# Designing a minibinder against ArsR

The bacterial regulatory protein ArsR poses a mixed chemical problem. At this site, long, positively charged arginine and lysine side chains lie beside a helix tip built from glycine, proline and other small residues. A binder faces both flexible charges that are comfortable in water and a compact surface with little side chain to grip.

Target sequence: MQNPAPENLDLILAALGDPARRRAVEFLKDGPRRAGEIAEAAGMSGPAMSRHLRVLRKTRLITEERVEEDARIKLYRLERAPFEALSGWLEEVSAFWGDSLQALKAHAESVVREEKGAGKSPPVRAARRSGP

Starting minibinder, 87 residues: QAEAAAEREAFLDAMAEYRYLARKLGLPILGADEDDEDFDFYEDGDFELKEEHVRAAIRALRRHGGRSPEAREAIRVLREWLRRVQQ

Every structure and binding effect described here comes from computation, not from measurement. Each round makes one or more replacements in the incumbent, the best design so far. Residues of ArsR are marked as the target's; all others belong to the binder.

## Round 1: Leu25→Tyr

Leu25, in helix 1, has no steady contact with the target. What does tyrosine do here?

Prediction: The design ranks far higher and becomes the incumbent. Tyr25 makes no steady contact either, but Phe47 now rests against target Ala35, Gly46 and Pro47, while Glu17 leaves that proline. The effect is probably indirect, perhaps through internal packing that repositions the binder's loop.

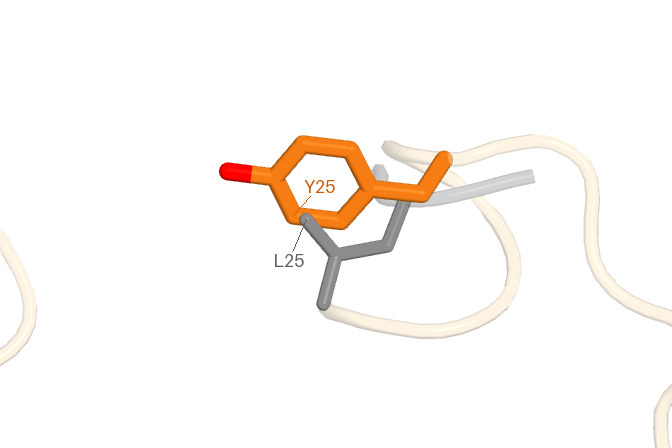
Leu25→Tyr, with the old side chain gray and the new one orange; target residues, blue in close-ups, are too distant to appear here. In every panel, a dashed line is a polar contact in that particular model; the discussion ignores those that don't recur across predictions.

## Round 2: Phe39→Asn and Asp40→Trp

In the incumbent's loop, Phe39 has no lasting target contact and Asp40 only grazes target Lys74. How do asparagine and tryptophan fare?

Prediction: The pair is computed to be strongly unfavorable and is dropped. The binder shifts, Trp40 merely brushes target Pro47 and Ser50, and His53 loses contacts with target Gly43, Met44 and Ser45. Either replacement could be reshaping the loop.

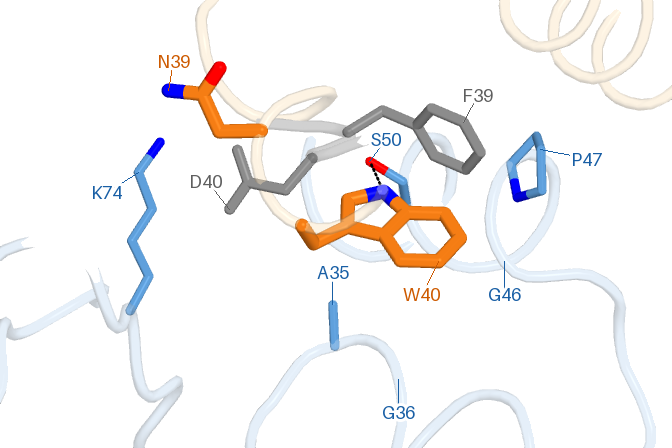
Phe39→Asn and Asp40→Trp, with the old binder overlaid on the new pose, near target Pro47, Ser50 and Lys74.

## Round 3: His53→Arg

His53, in helix 2, lies against target Met44 and Ser45 and hydrogen-bonds to the backbone of target Gly43 and Ser45. What happens with arginine?

Prediction: The modelled interaction gets much weaker, so histidine stays. In an altered pose, Arg53 hardly reaches target Pro47, and Phe47 loses its packing. A compact ring may fit this edge better than a long, charged chain.

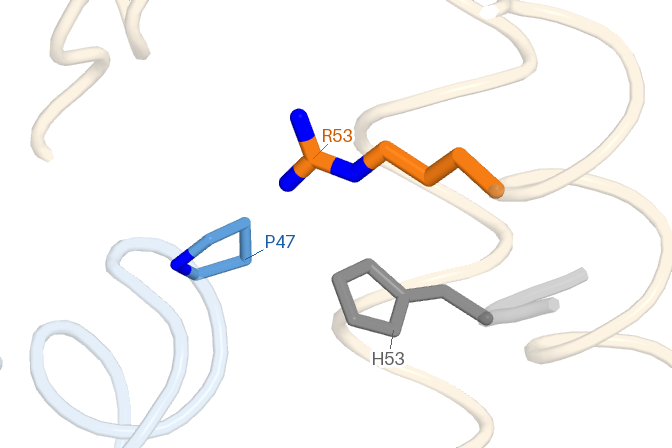
His53→Arg beside target Pro47, with the old binder overlaid on the new pose.

## Round 4: Glu9→Tyr and Ala16→Asp

In helix 1, Glu9 forms salt bridges with target Arg21 and Arg51 and a backbone hydrogen bond with the latter, despite lying against like-charged target Asp18. Ala16 touches target Pro47 and Arg51. What follows from replacing both?

Prediction: The variant ranks far lower and is set aside. It has no reliably modelled position on the target. Lost salt bridges or crowding at position 16 could be responsible.

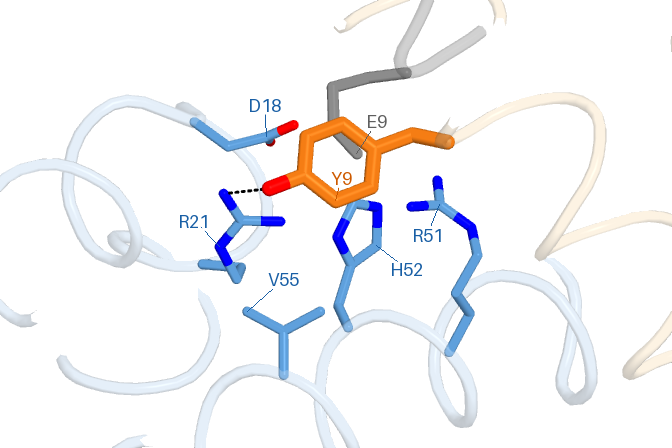
Glu9→Tyr among target Asp18, Arg21, Arg51 and His52.

## Round 5: Asp40→Glu

Loop residue Asp40 is at the limit of contact with target Lys74. Does a longer acid change anything?

Prediction: The ranking is essentially unchanged, and the incumbent stands. Glu40 still only skims the lysine, although Asp35 gains a backbone hydrogen bond with target Arg54. The extra reach apparently matters little at this fringe.

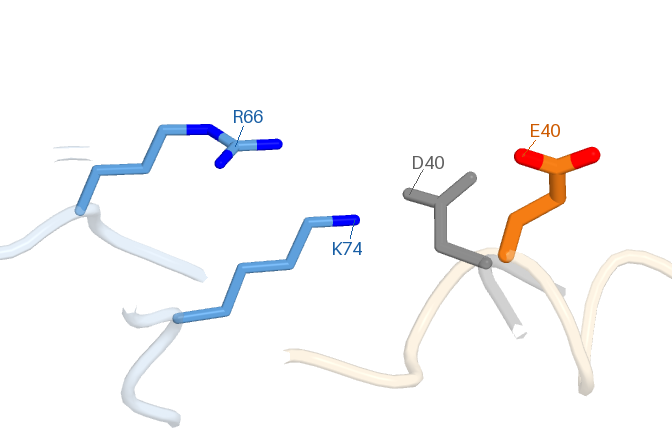
Asp40→Glu with target Arg66 and Lys74.

## Round 6: Asp13→His and His53→Val

Asp13, in helix 1, forms a salt bridge with target Arg51, hydrogen-bonds to target His52 and touches target Ala48. His53 meets target Gly43 through Ser45. How does the complex respond to histidine and valine?

Prediction: Together they are predicted to destabilize it severely, and neither is kept. No dependable pose emerges. Histidine lacks the negative charge and valine cannot make side-chain hydrogen bonds, but their shares of the loss cannot be separated.

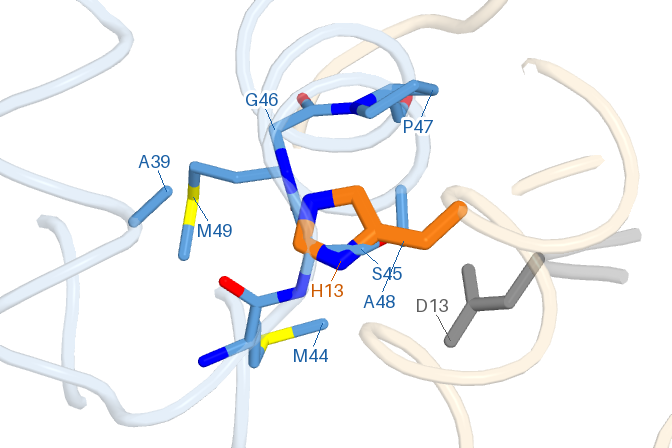
Asp13→His, overlaid on the earlier pose, near target Met44, Ser45, Pro47 and Ala48.

## Round 7: Glu9→Arg and Asp35→Asn

Glu9 pairs with target Arg21 and Arg51, and loop residue Asp35 with target Lys58. What if the first charge is reversed and the second neutralized?

Prediction: This combination is computed to be highly unfavorable, leaving the incumbent in place. The binding geometry is uncertain. Arg9 would plausibly repel the target's arginines, while Asn35 cannot form a salt bridge.

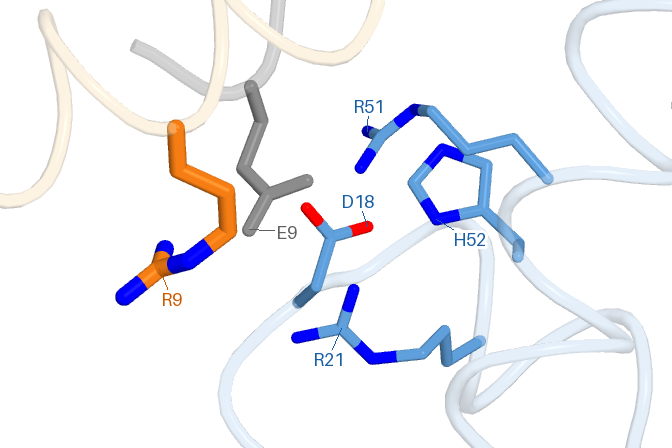
Arginine from Glu9→Arg, overlaid on the earlier pose, near target Asp18, Arg21 and Arg51.

## Round 8: Asp36→Trp

Asp36 makes a salt bridge from the loop to target Arg54. What does a large aromatic side chain do in its place?

Prediction: The design ranks much lower, so Asp36 remains. The variant cannot be placed with confidence. Tryptophan can stack against arginine, but here the lost charge or added bulk seems to outweigh any such benefit.

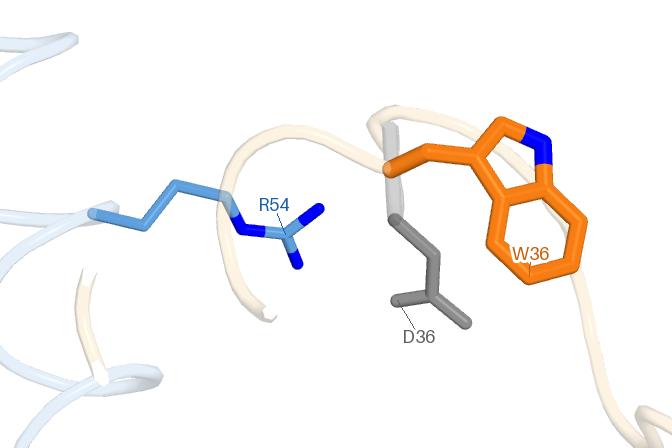
Asp36→Trp with target Arg54.

## Round 9: Phe47→His

From the loop, Phe47 covers target Ala35, Gly46, Pro47 and Ser50. How does a smaller, more polar ring compare?

Prediction: The modelled interaction becomes far weaker, and phenylalanine is retained. His47 finds no steady contact and the binder moves. Glu17 and Tyr42 pick up contacts, but Leu49 leaves target Pro47 and His53 leaves target Gly43 and Met44. This patch of small residues probably needs a broad, nonpolar face.

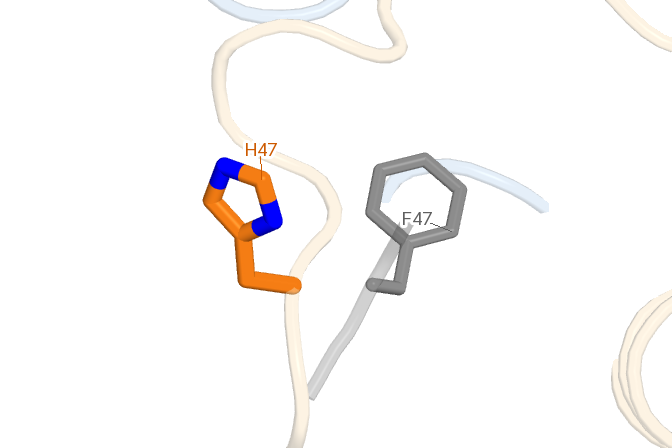
Phe47→His, with the old binder overlaid on the new pose and no target residue near enough to draw.

## Round 10: Leu12→Asp

Leu12, in helix 1, lies along target Arg51. What comes of putting an acid here?

Prediction: The replacement is computed to be about neutral and is not adopted. Asp12 keeps the contact and adds a salt bridge to target Arg51, while Tyr42 reaches target Arg72. Because Glu9 and Asp13 already pair with target Arg51, a third acid may add little.

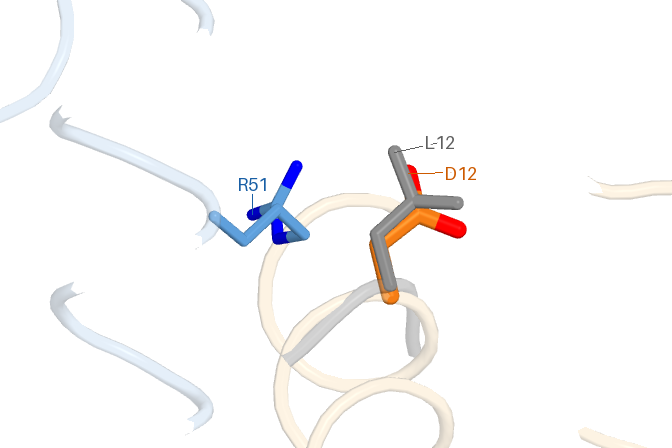
Leu12→Asp beside target Arg51.

## Round 11: Asp36→Ile and Asp44→Asn

Asp36 pairs with target Arg54, while Asp44 lightly brushes target Arg34, Ala35, Ser50, Lys74 and Tyr76. What if both loop residues become uncharged?

Prediction: A large destabilization is predicted, and both acids stay. There is no trustworthy pose to inspect. Reduced attraction to the basic target would fit Round 8, though the effect of Asn44 alone is unknown.

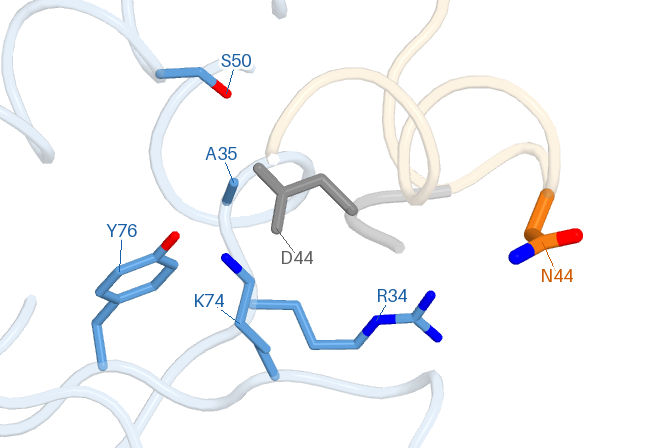
Asp44→Asn, overlaid on the earlier pose, near target Ser50, Lys74 and Tyr76.

## Round 12: Glu9→Leu and Asp38→Lys

Glu9 bridges target Arg21 and Arg51, and loop residue Asp38 leans on target Arg54. Where does a design with leucine and lysine rank?

Prediction: It ranks far below the incumbent and is discarded. Its placement is unresolved. Leucine cannot pair with arginine, and lysine may repel target Arg54, so both replacements could contribute.

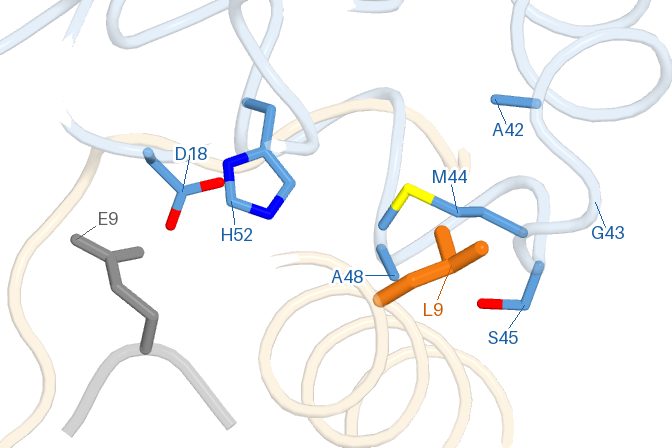
Glu9→Leu, overlaid on the earlier pose, near target Asp18, Met44 and His52.

## Round 13: Leu12→Ile

Leu12 contacts target Arg51. Does switching to its isomer matter?

Prediction: The modelled interaction gets weaker, so leucine stays. Ile12 still touches the arginine, but Glu9 loses its salt bridge to target Arg21 and its backbone hydrogen bond with target Arg51, and Asp13 no longer packs against target His52. Branching next to the backbone, which leucine and aspartate both lack, may disturb this stretch of helix.

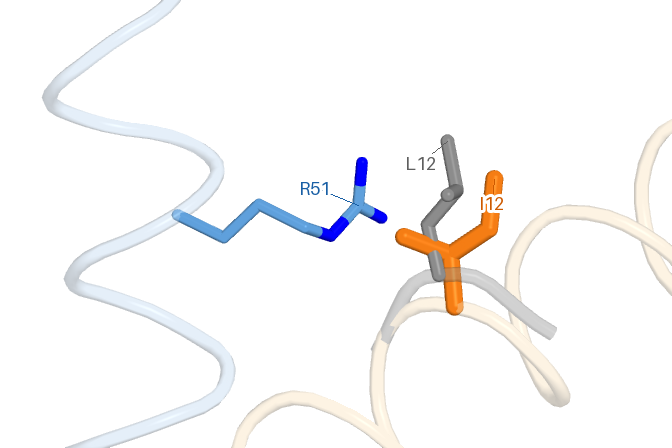
Leu12→Ile beside target Arg51.

## Round 14: Phe11→Tyr and Leu21→Ala

Neither Phe11 nor Leu21, both in helix 1, touches the target consistently. What results from adding a hydroxyl to one and trimming the other?

Prediction: The pair is computed to be favorable, giving a new incumbent that also carries Tyr25. Neither new residue makes steady target contact. Asp44 settles against target Ser50 and Tyr76, while Asp38 leaves target Arg54 and His53 loses its hydrogen bonds to the target backbone. A subtle repositioning may explain the gain, which cannot be assigned to either replacement alone.

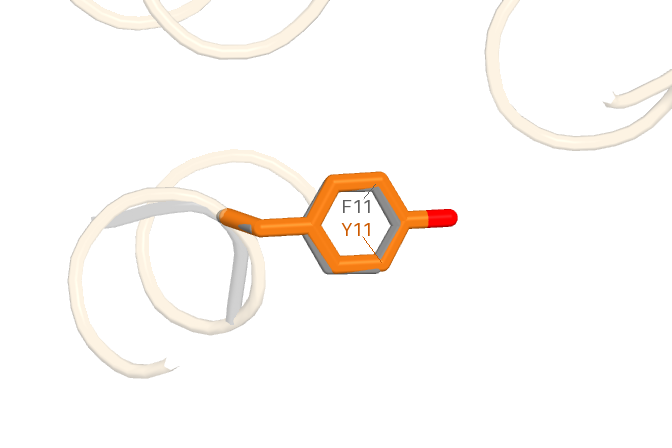
Phe11→Tyr, with no target residue near enough to draw.

## Round 15: Asp13→Tyr and Phe47→Leu

Asp13 engages target Ala48, Arg51 and His52, while Phe47 spans target Ala35, Gly46, Pro47 and Ser50. What if the first gains a ring and the second gives one up?

Prediction: The variant ranks much lower and is not carried forward. In a shifted pose, Tyr13 touches target Met44, Ala48 and His52, keeping the hydrogen bond but not the salt bridge. Leu47 reaches only target Gly46, and Glu9 separates from target Arg21. Poorer charge pairing and thinner packing are both plausible causes.

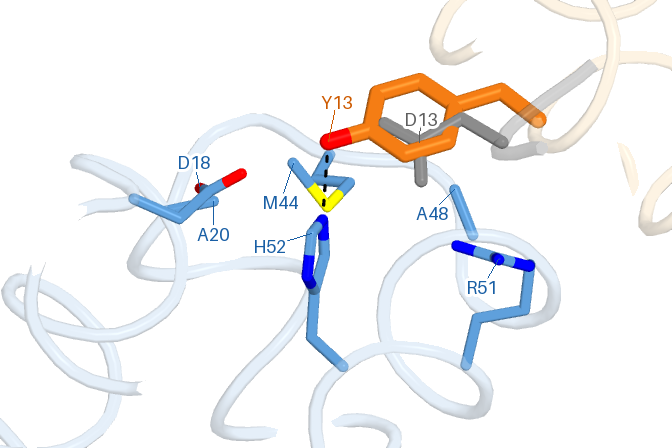
Asp13→Tyr among target Met44, Ala48, Arg51 and His52.

## Round 16: Leu12→Val and Glu17→Arg

Along helix 1, Leu12 touches target Arg51 and Glu17 hydrogen-bonds to target Ser45. What is the effect of valine and arginine?

Prediction: They are predicted to destabilize the complex greatly, and the incumbent holds. No clear binding arrangement is found. Valine branches like isoleucine, and arginine brings positive charge toward a basic surface; either might account for the result.

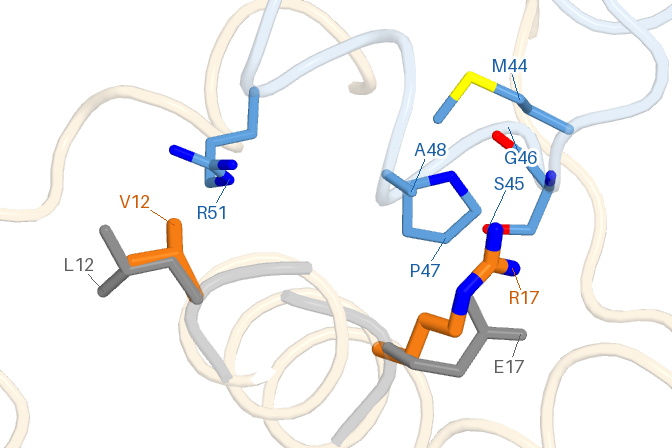
Leu12→Val and Glu17→Arg, overlaid on the earlier pose, near target Ser45, Pro47 and Arg51.

## The resulting design and what ArsR wants

The best design comes from Round 14 and combines Phe11→Tyr, Leu21→Ala and Leu25→Tyr. It ranks far above the start and has a confidently predicted interface, although none of these residues steadily touches the target.

Final sequence: QAEAAAEREAYLDAMAEYRYAARKYGLPILGADEDDEDFDFYEDGDFELKEEHVRAAIRALRRHGGRSPEAREAIRVLREWLRRVQQ

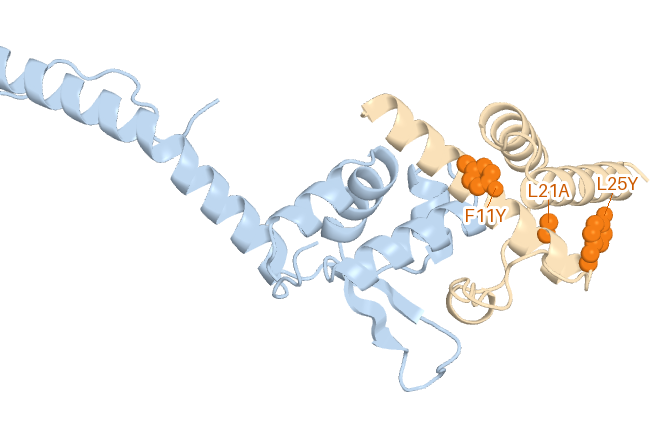
The whole complex, with the target pale blue, the binder pale orange, and Tyr11, Ala21 and Tyr25 as orange spheres.

The predictions favor acids facing the target's basic residues. Glu9 and Asp13 converge on target Arg51, with Glu9 also reaching target Arg21, though neither was replaced alone. In the final loop, Glu37 pairs with target Lys58, and Glu43 and Asp44 with target Lys74. Aspartate is also preferred at position 36, although its earlier salt bridge is absent from the final interface.

Around target Gly46 and Pro47, the models favor close nonpolar packing, with phenylalanine at binder position 47 and Ala16, Tyr20 and Leu49 surrounding the proline. His53 and Glu17 supply a polar edge at target Ser45. Position 12 accepts leucine or aspartate.

The predictions argue against stripping paired acids or making them basic, placing tryptophan in the acidic loop, shrinking Phe47, putting arginine at position 53, or branching next to the backbone at position 12. They also favor exploring helix 1 beyond its contact face, where replacements appear to influence how the loop meets the target.